Interviewer: The starting design is a 64-residue minibinder, and its target is a DUF4174 domain-containing protein from Burkholderiaceae.

Target: MKLSLLVPVLATAFASHFAFAATSVSIDQHTWHDRLLVIFAADSQSADLAAQRAAVAETGPGFKERDLALVEVIGDTVKGASENASALRQRFGVGQHGFRALLVGKDGGVKIDSPRPISARELISTIDAMPMRRQEAGSKLP

Starting design: QQLQNQPVSEAEMRRKIALARKTGNVKDHKEGYETVERYLKQNAKTLSSKEFKELEQEKFEAFA

Predicted starting complex, target first:
Amino acid sequence: MKLSLLVPVLATAFASHFAFAATSVSIDQHTWHDRLLVIFAADSQSADLAAQRAAVAETGPGFKERDLALVEVIGDTVKGASENASALRQRFGVGQHGFRALLVGKDGGVKIDSPRPISARELISTIDAMPMRRQEAGSKLP
Amino acid sequence: QQLQNQPVSEAEMRRKIALARKTGNVKDHKEGYETVERYLKQNAKTLSSKEFKELEQEKFEAFA
């Protein structure tokens, strides 16, 4: 009489350590510290999203020199902020569809609200006209 | 807190705007912005629509 011992395979699902999603801060933490470029797109295939990312790249070191932080809201995905997509859309009055680009000053005010990509030149020239930016540039010079 | 409800005179608000414009630093911009916000909130029912919108615009431009 053959007795087969069935060994139970204990499948320990090791709770995979959550991938390090960038722990972003609330956009309110940027107020009085950083400027924001907030990008809204319906999906990752948006041509306007690609054009806006190219304009950001064109600014080179000028983006960070002006204390500019990037927030991307692509469908339901958020990069660069702790708020969810629906909260950011409600806060900025942006619908589910289409492209929007917003430049937010250090005072938390929306300085540009555009249905089309903001050019590198317009980003830089708009920021450089700000009173705080003029003082920052003066105080950073040797 | 109690500082959030402190009355703000028009003269005090104007002095804060002028100080922020003169210095351009973050501290004076933040204090000026908050002072204008308190003034607008405390005087929302006594300011004309024109006066309110002009101050809102000035706040928006002066502290950027």

How does the binder sit?

Designer: All structures and binding outcomes here are computational estimates, and none has been measured. On the binder's second helix, Val26, Lys30 and Tyr33 gather around target Trp32. Val26 also meets target Met132, Tyr33 meets target Asp107, and binder His29 lies against target Pro131 and Met132.

On the third helix, Phe60 rests on target Gly109, Val110 and Lys111, with a backbone hydrogen bond to that lysine. The binder's last residue, Ala64, touches target Met130 and forms a backbone-to-backbone hydrogen bond with Met132.

Interviewer: Does the binder substitution Tyr33→His raise, lower or preserve binding?

Designer: It raises predicted binding, so this variant becomes the parent sequence. Histidine keeps the contact with target Trp32 but gives up Asp107, while binder Phe60 loses target Gly109. A smaller polar ring may fit more comfortably beside the tryptophan.

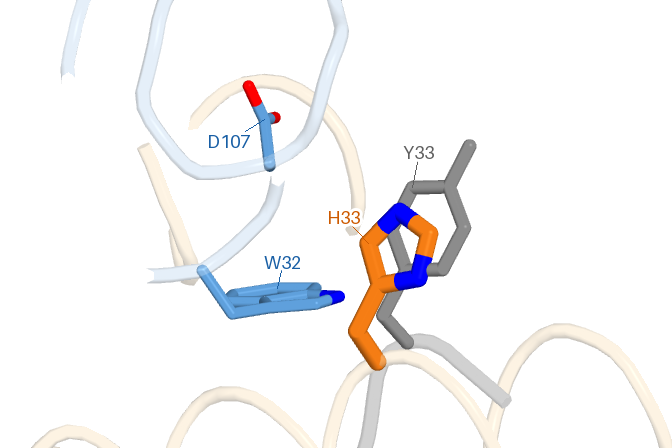
Tyr33→His, with the old side chain in gray, the new one in orange, and target Trp32 and Asp107 in blue. These views use one predicted model apiece and draw its polar contacts as dashes; the text follows the consensus of the predictions, so the two can differ.

Interviewer: Should His33→Gln be considered a gain-of-binding variant?

Designer: No, it is predicted to lose a great deal of binding. The variant has no reliable modelled pose. Glutamine is also polar, but perhaps cannot replace a flat ring against target Trp32.

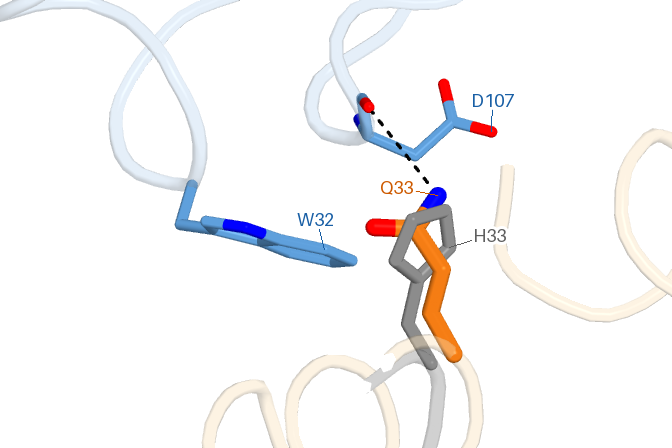
His33→Gln beside target Trp32 and Asp107.

Interviewer: How would Lys30→Glu change the interaction?

Designer: It likely wouldn't change it, and the parent sequence keeps lysine. Both residues lie against target Trp32, and binder Phe60 regains target Gly109. Tolerating a reversal suggests that the sign of the charge matters little here.

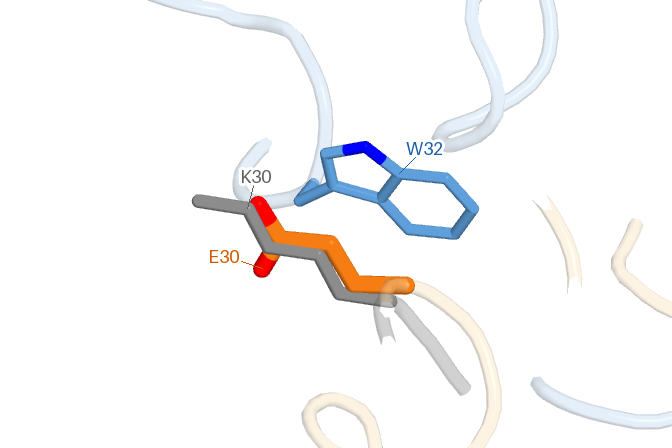
Lys30→Glu beside target Trp32.

Interviewer: What consequence does His33→Met have for binding?

Designer: Predicted binding becomes much weaker, and the binder cannot be placed with confidence. Polar and hydrophobic flexible chains both fall far short of histidine, which suggests that target Trp32 favors a ring at this position.

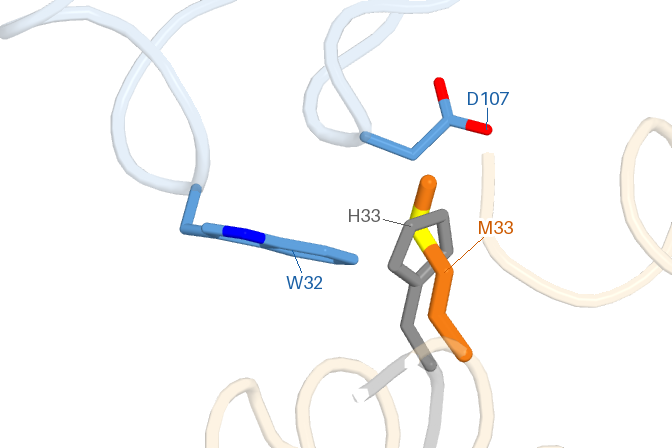
His33→Met with target Trp32 and Asp107.

Interviewer: Describe how the Ala64→Leu variant binds compared with the parent sequence.

Designer: It is expected to bind far more weakly. Alanine sits against target Met130 while its backbone bonds to Met132. Leucine's bulk may disturb that arrangement, though there is no dependable structure to show it.

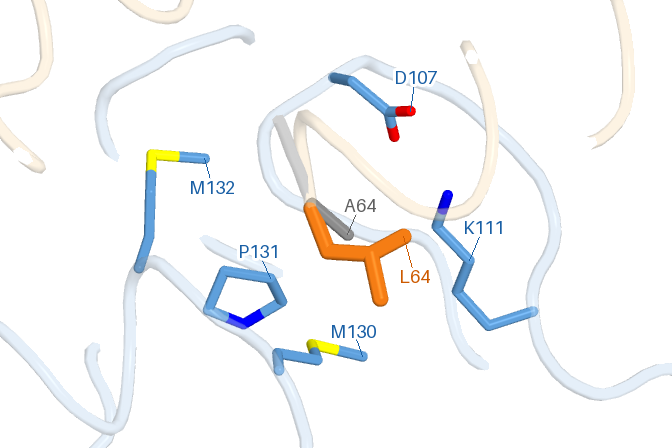
Ala64→Leu among target Asp107, Lys111, Met130, Pro131 and Met132.

Interviewer: Is Glu61→Ala harmful or helpful to the complex?

Designer: Very harmful in the prediction, which leaves the binder's placement uncertain. This third-helix glutamate only grazes target Pro131, so the contacts don't explain the loss.

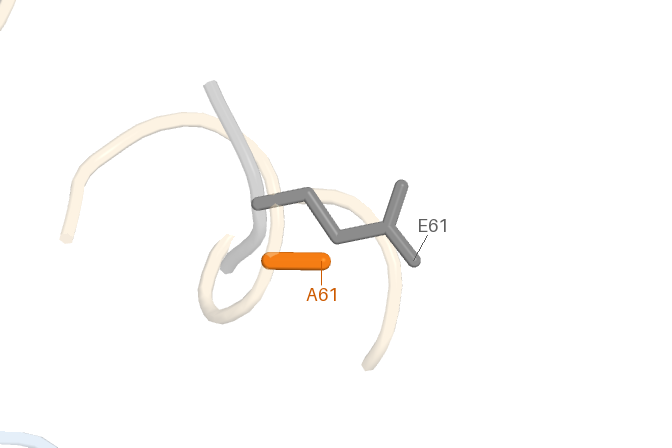
Glu61→Ala, with no target residue near enough to draw.

Interviewer: Does Phe63→Tyr raise, lower or preserve binding?

Designer: It sharply lowers predicted binding, and no trustworthy pose emerges. Phe63, on the third helix, lightly brushes target Trp32, Asp107 and Met132. Tyrosine adds only a hydroxyl, so the position may be particular about shape and polarity.

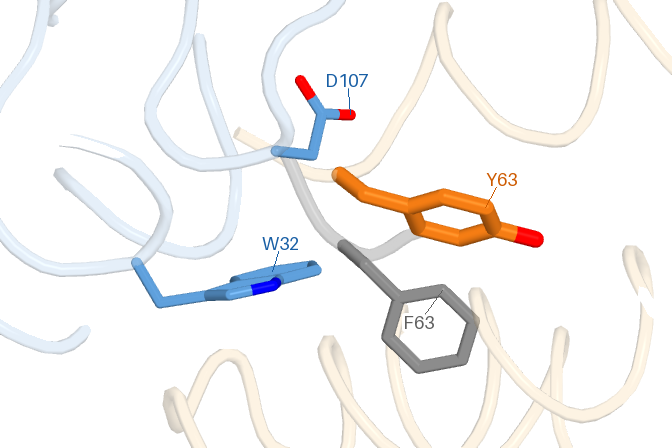
Phe63→Tyr near target Trp32 and Asp107.

Interviewer: Does His29→Leu count as a gain-of-binding variant?

Designer: No, it loses predicted binding. Histidine lies against target Pro131 and Met132, whereas the leucine variant cannot be placed reliably. Those partners are nonpolar, so leucine's branched shape may be the difficulty.

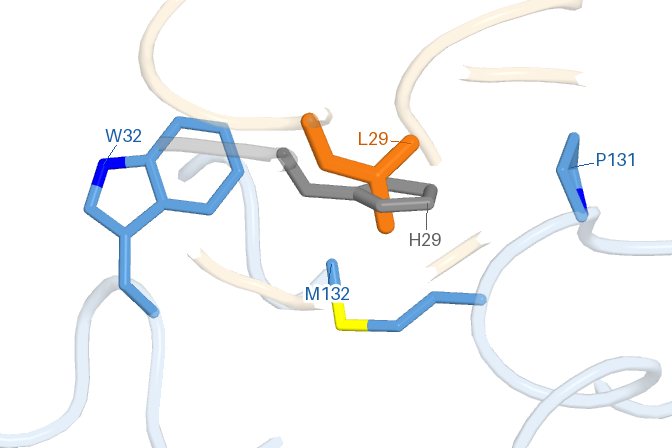
His29→Leu with target Trp32, Pro131 and Met132.

Interviewer: How would Gly24→Ser change the interaction?

Designer: It would be expected to weaken it, and the pose becomes uncertain. Gly24 sits in a binder loop, just brushing target Met132 and Gln135. Glycine allows backbone angles that other residues find costly, which this loop may need.

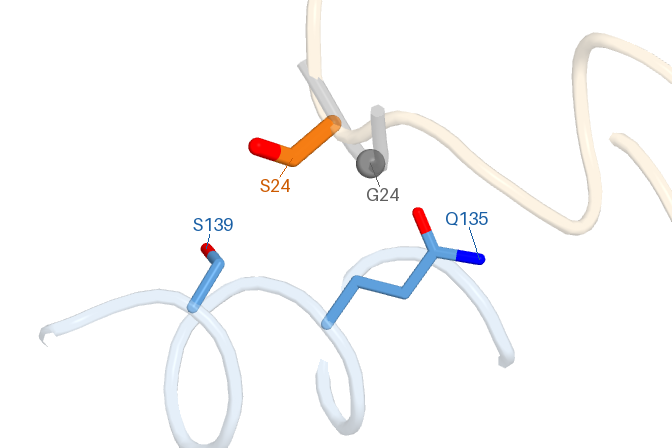
Gly24→Ser near target Gln135 and Ser139.

Interviewer: What does Lys30→Phe do to binding?

Designer: Computed binding becomes weaker. Phenylalanine meets target Trp32 as lysine does, so the contacts alone give no reason. Since glutamate is tolerated, this position may prefer a flexible chain with a polar tip.

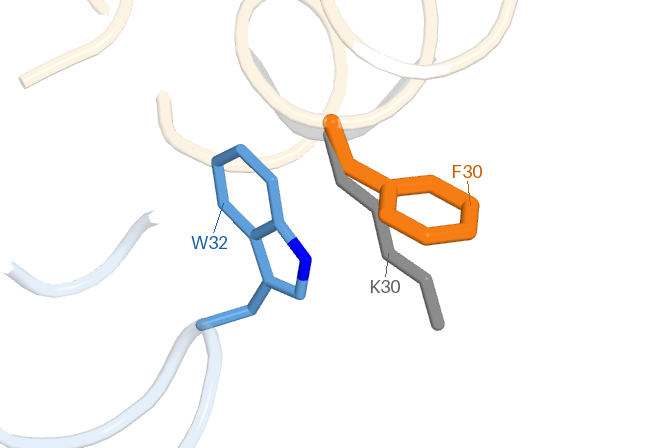
Lys30→Phe beside target Trp32.

Interviewer: How does the His29→Trp variant bind compared with the parent sequence?

Designer: It is predicted to bind about equally well and is not carried forward. The larger ring keeps target Pro131 and Met132 and also reaches target Trp32, while binder Ala64 picks up target Lys111. Extra contact brings no clear benefit here.

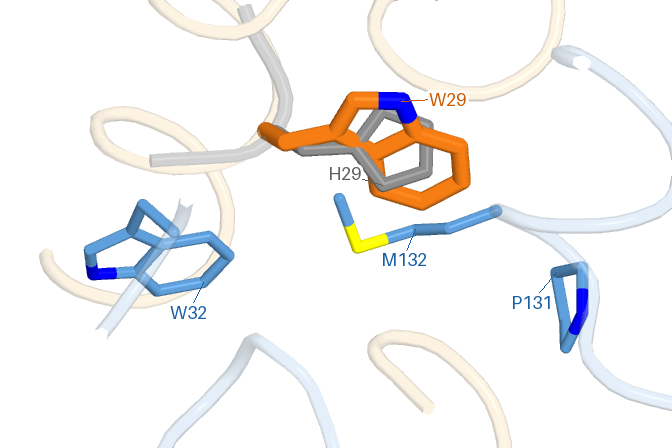
His29→Trp with target Trp32, Pro131 and Met132.

Interviewer: Is Phe63→Ile harmful or helpful?

Designer: Strongly harmful by prediction, with no convincing pose. Isoleucine stays hydrophobic but replaces the ring that skims target Trp32, Asp107 and Met132 with a branched chain. Hydrophobicity alone seems insufficient.

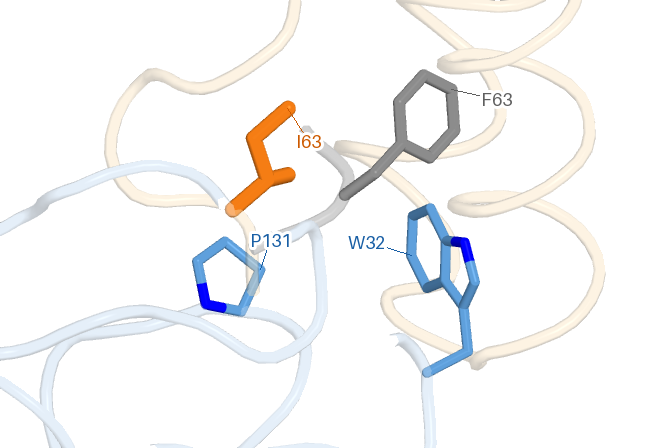
Phe63→Ile near target Trp32 and Pro131.

Interviewer: Does Glu61→Tyr raise, lower or preserve binding?

Designer: It lowers modelled binding. Both residues only graze target Pro131, so the contacts leave this unexplained. Alanine and tyrosine each remove a negative charge, which might matter within the binder itself.

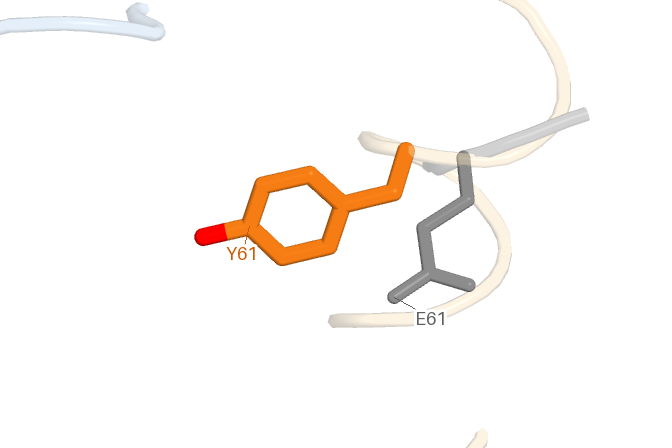
Glu61→Tyr, with no target residue close enough to show.

Interviewer: Should His29→Met be considered a gain-of-binding variant?

Designer: Yes, it gains predicted binding, and Met29 joins His33 in the parent sequence. Its partners are still target Pro131 and Met132. A flexible, unbranched hydrophobic chain may follow that surface better than branched leucine or a rigid ring.

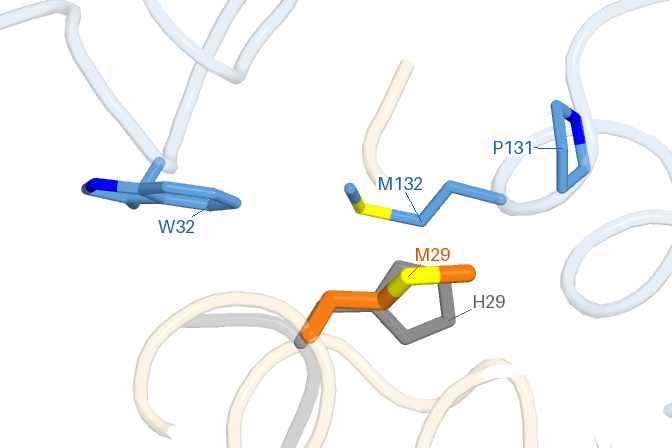
His29→Met with target Trp32, Pro131 and Met132.

Interviewer: How would Ala64→Tyr change the interaction?

Designer: It would greatly weaken it, according to the prediction. Tyrosine keeps target Met130 and the backbone bond to Met132, and adds target Asp107, Lys111 and Pro131. However, binder Phe60 loses its contact with target Val110 and its backbone bond to Lys111. Bulk at the terminus seems to come at a neighboring anchor's expense.

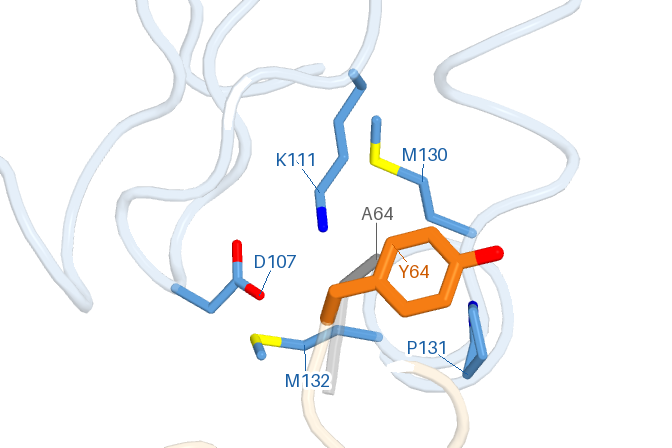
Ala64→Tyr among target Asp107, Lys111, Met130, Pro131 and Met132.

Interviewer: What consequence does Phe63→Asn have?

Designer: Predicted binding becomes far weaker. In place of the ring's light contacts, asparagine hydrogen-bonds to target Lys111 and rests on Met130, and the pose shifts. Binder Met29 trades target Pro131 for Trp32, while binder Phe60 trades its packing against target Val110 and Lys111 for Asp107. The ring at position 63 may help keep these neighbors aligned.

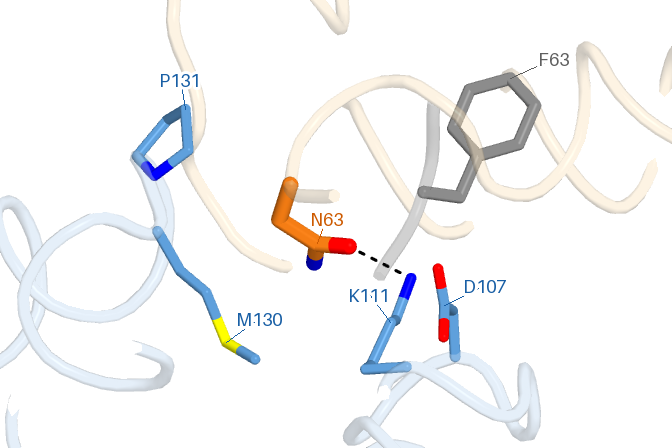
Phe63→Asn, with the old binder laid onto the new pose, near target Asp107, Lys111, Met130 and Pro131.

Interviewer: Describe how the Lys30→Leu variant compares with the parent sequence.

Designer: It is computed to bind much more weakly. Lysine lies along target Trp32, but with leucine no reliable arrangement is found. As with phenylalanine, losing the charged tip may be the cost.

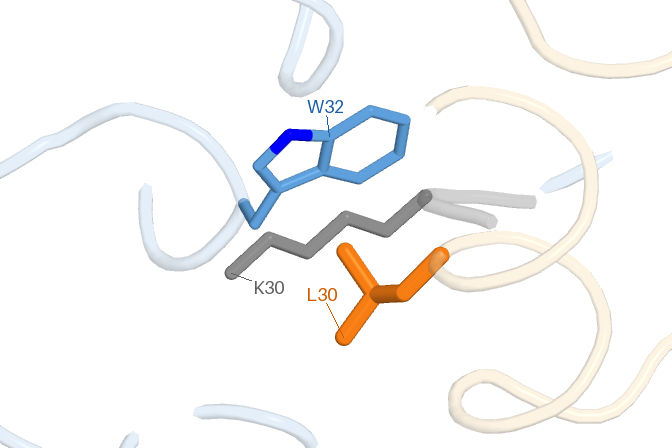
Lys30→Leu beside target Trp32.

Interviewer: Is Ala62→Val harmful or helpful?

Designer: Helpful in the prediction, so Val62 enters the parent sequence. At this third-helix position, both alanine and valine make only glancing contact with target Pro131, so the contacts don't account for the gain.

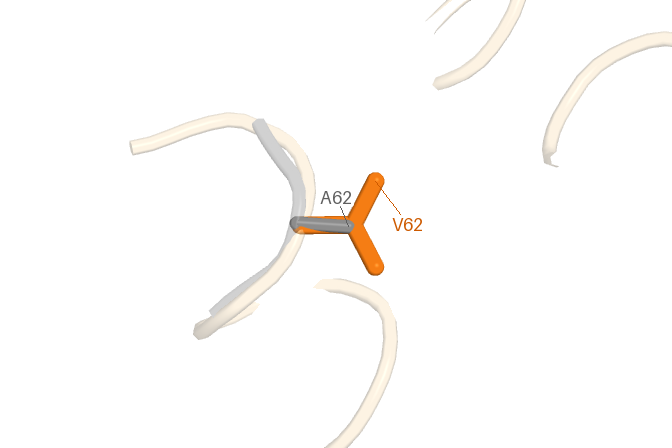
Ala62→Val, with no target residue near enough to draw.

Interviewer: Does Lys59→His raise, lower or preserve binding?

Designer: It lowers expected binding, so lysine stays. Either residue on the third helix scarcely reaches target Asp107. Lysine's positive charge may attract that aspartate from a distance, but the contacts don't establish this.

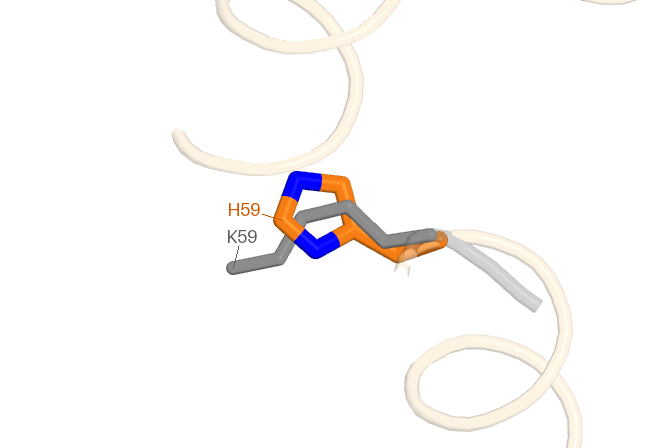
Lys59→His, with no target residue close enough to show.

Interviewer: Which design ranks best overall?

Designer: The one carrying Tyr33→His, His29→Met and Ala62→Val. It is predicted to bind far better than the starting design, and its interface is modelled with confidence.

Its sequence is: QQLQNQPVSEAEMRRKIALARKTGNVKDMKEGHETVERYLKQNAKTLSSKEFKELEQEKFEVFA

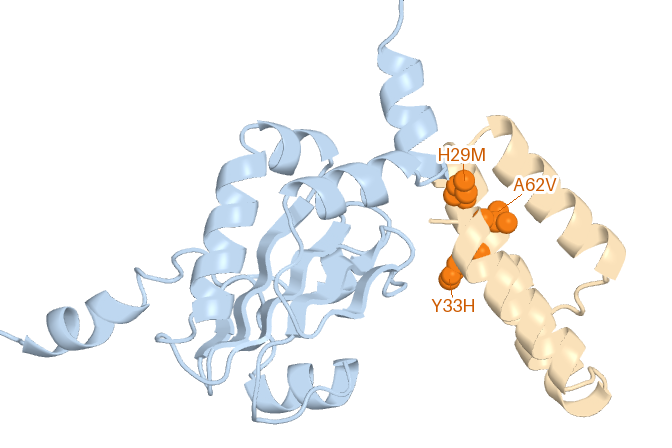
The whole final complex, with the target in pale blue, the binder in pale orange, and side chains that differ from the start as orange spheres.

Interviewer: What does this target want from a binder?

Designer: The predictions favor a binder that covers three patches. Target Trp32 takes binder Val26, Lys30 and His33, with a compact ring preferred at 33 and a flexible chain of either charge at 30. Target Val110 and Lys111 take binder Phe60, through packing and a backbone hydrogen bond. The target stretch from Met130 to Met132 takes a pliable methionine at binder position 29 and a small alanine at 64, whose backbone supplies another hydrogen bond. No variant changes Val26 or Phe60, so their importance is inferred from contacts alone.

Around those patches, the predictions favor binder Gly24, Lys59, Glu61, Val62 and Phe63, however lightly they touch the target. They argue against flexible chains at 33, hydrophobic replacements at 30, leucine at 29 and bulk at 64, and against replacing Phe63, even with something as similar as tyrosine.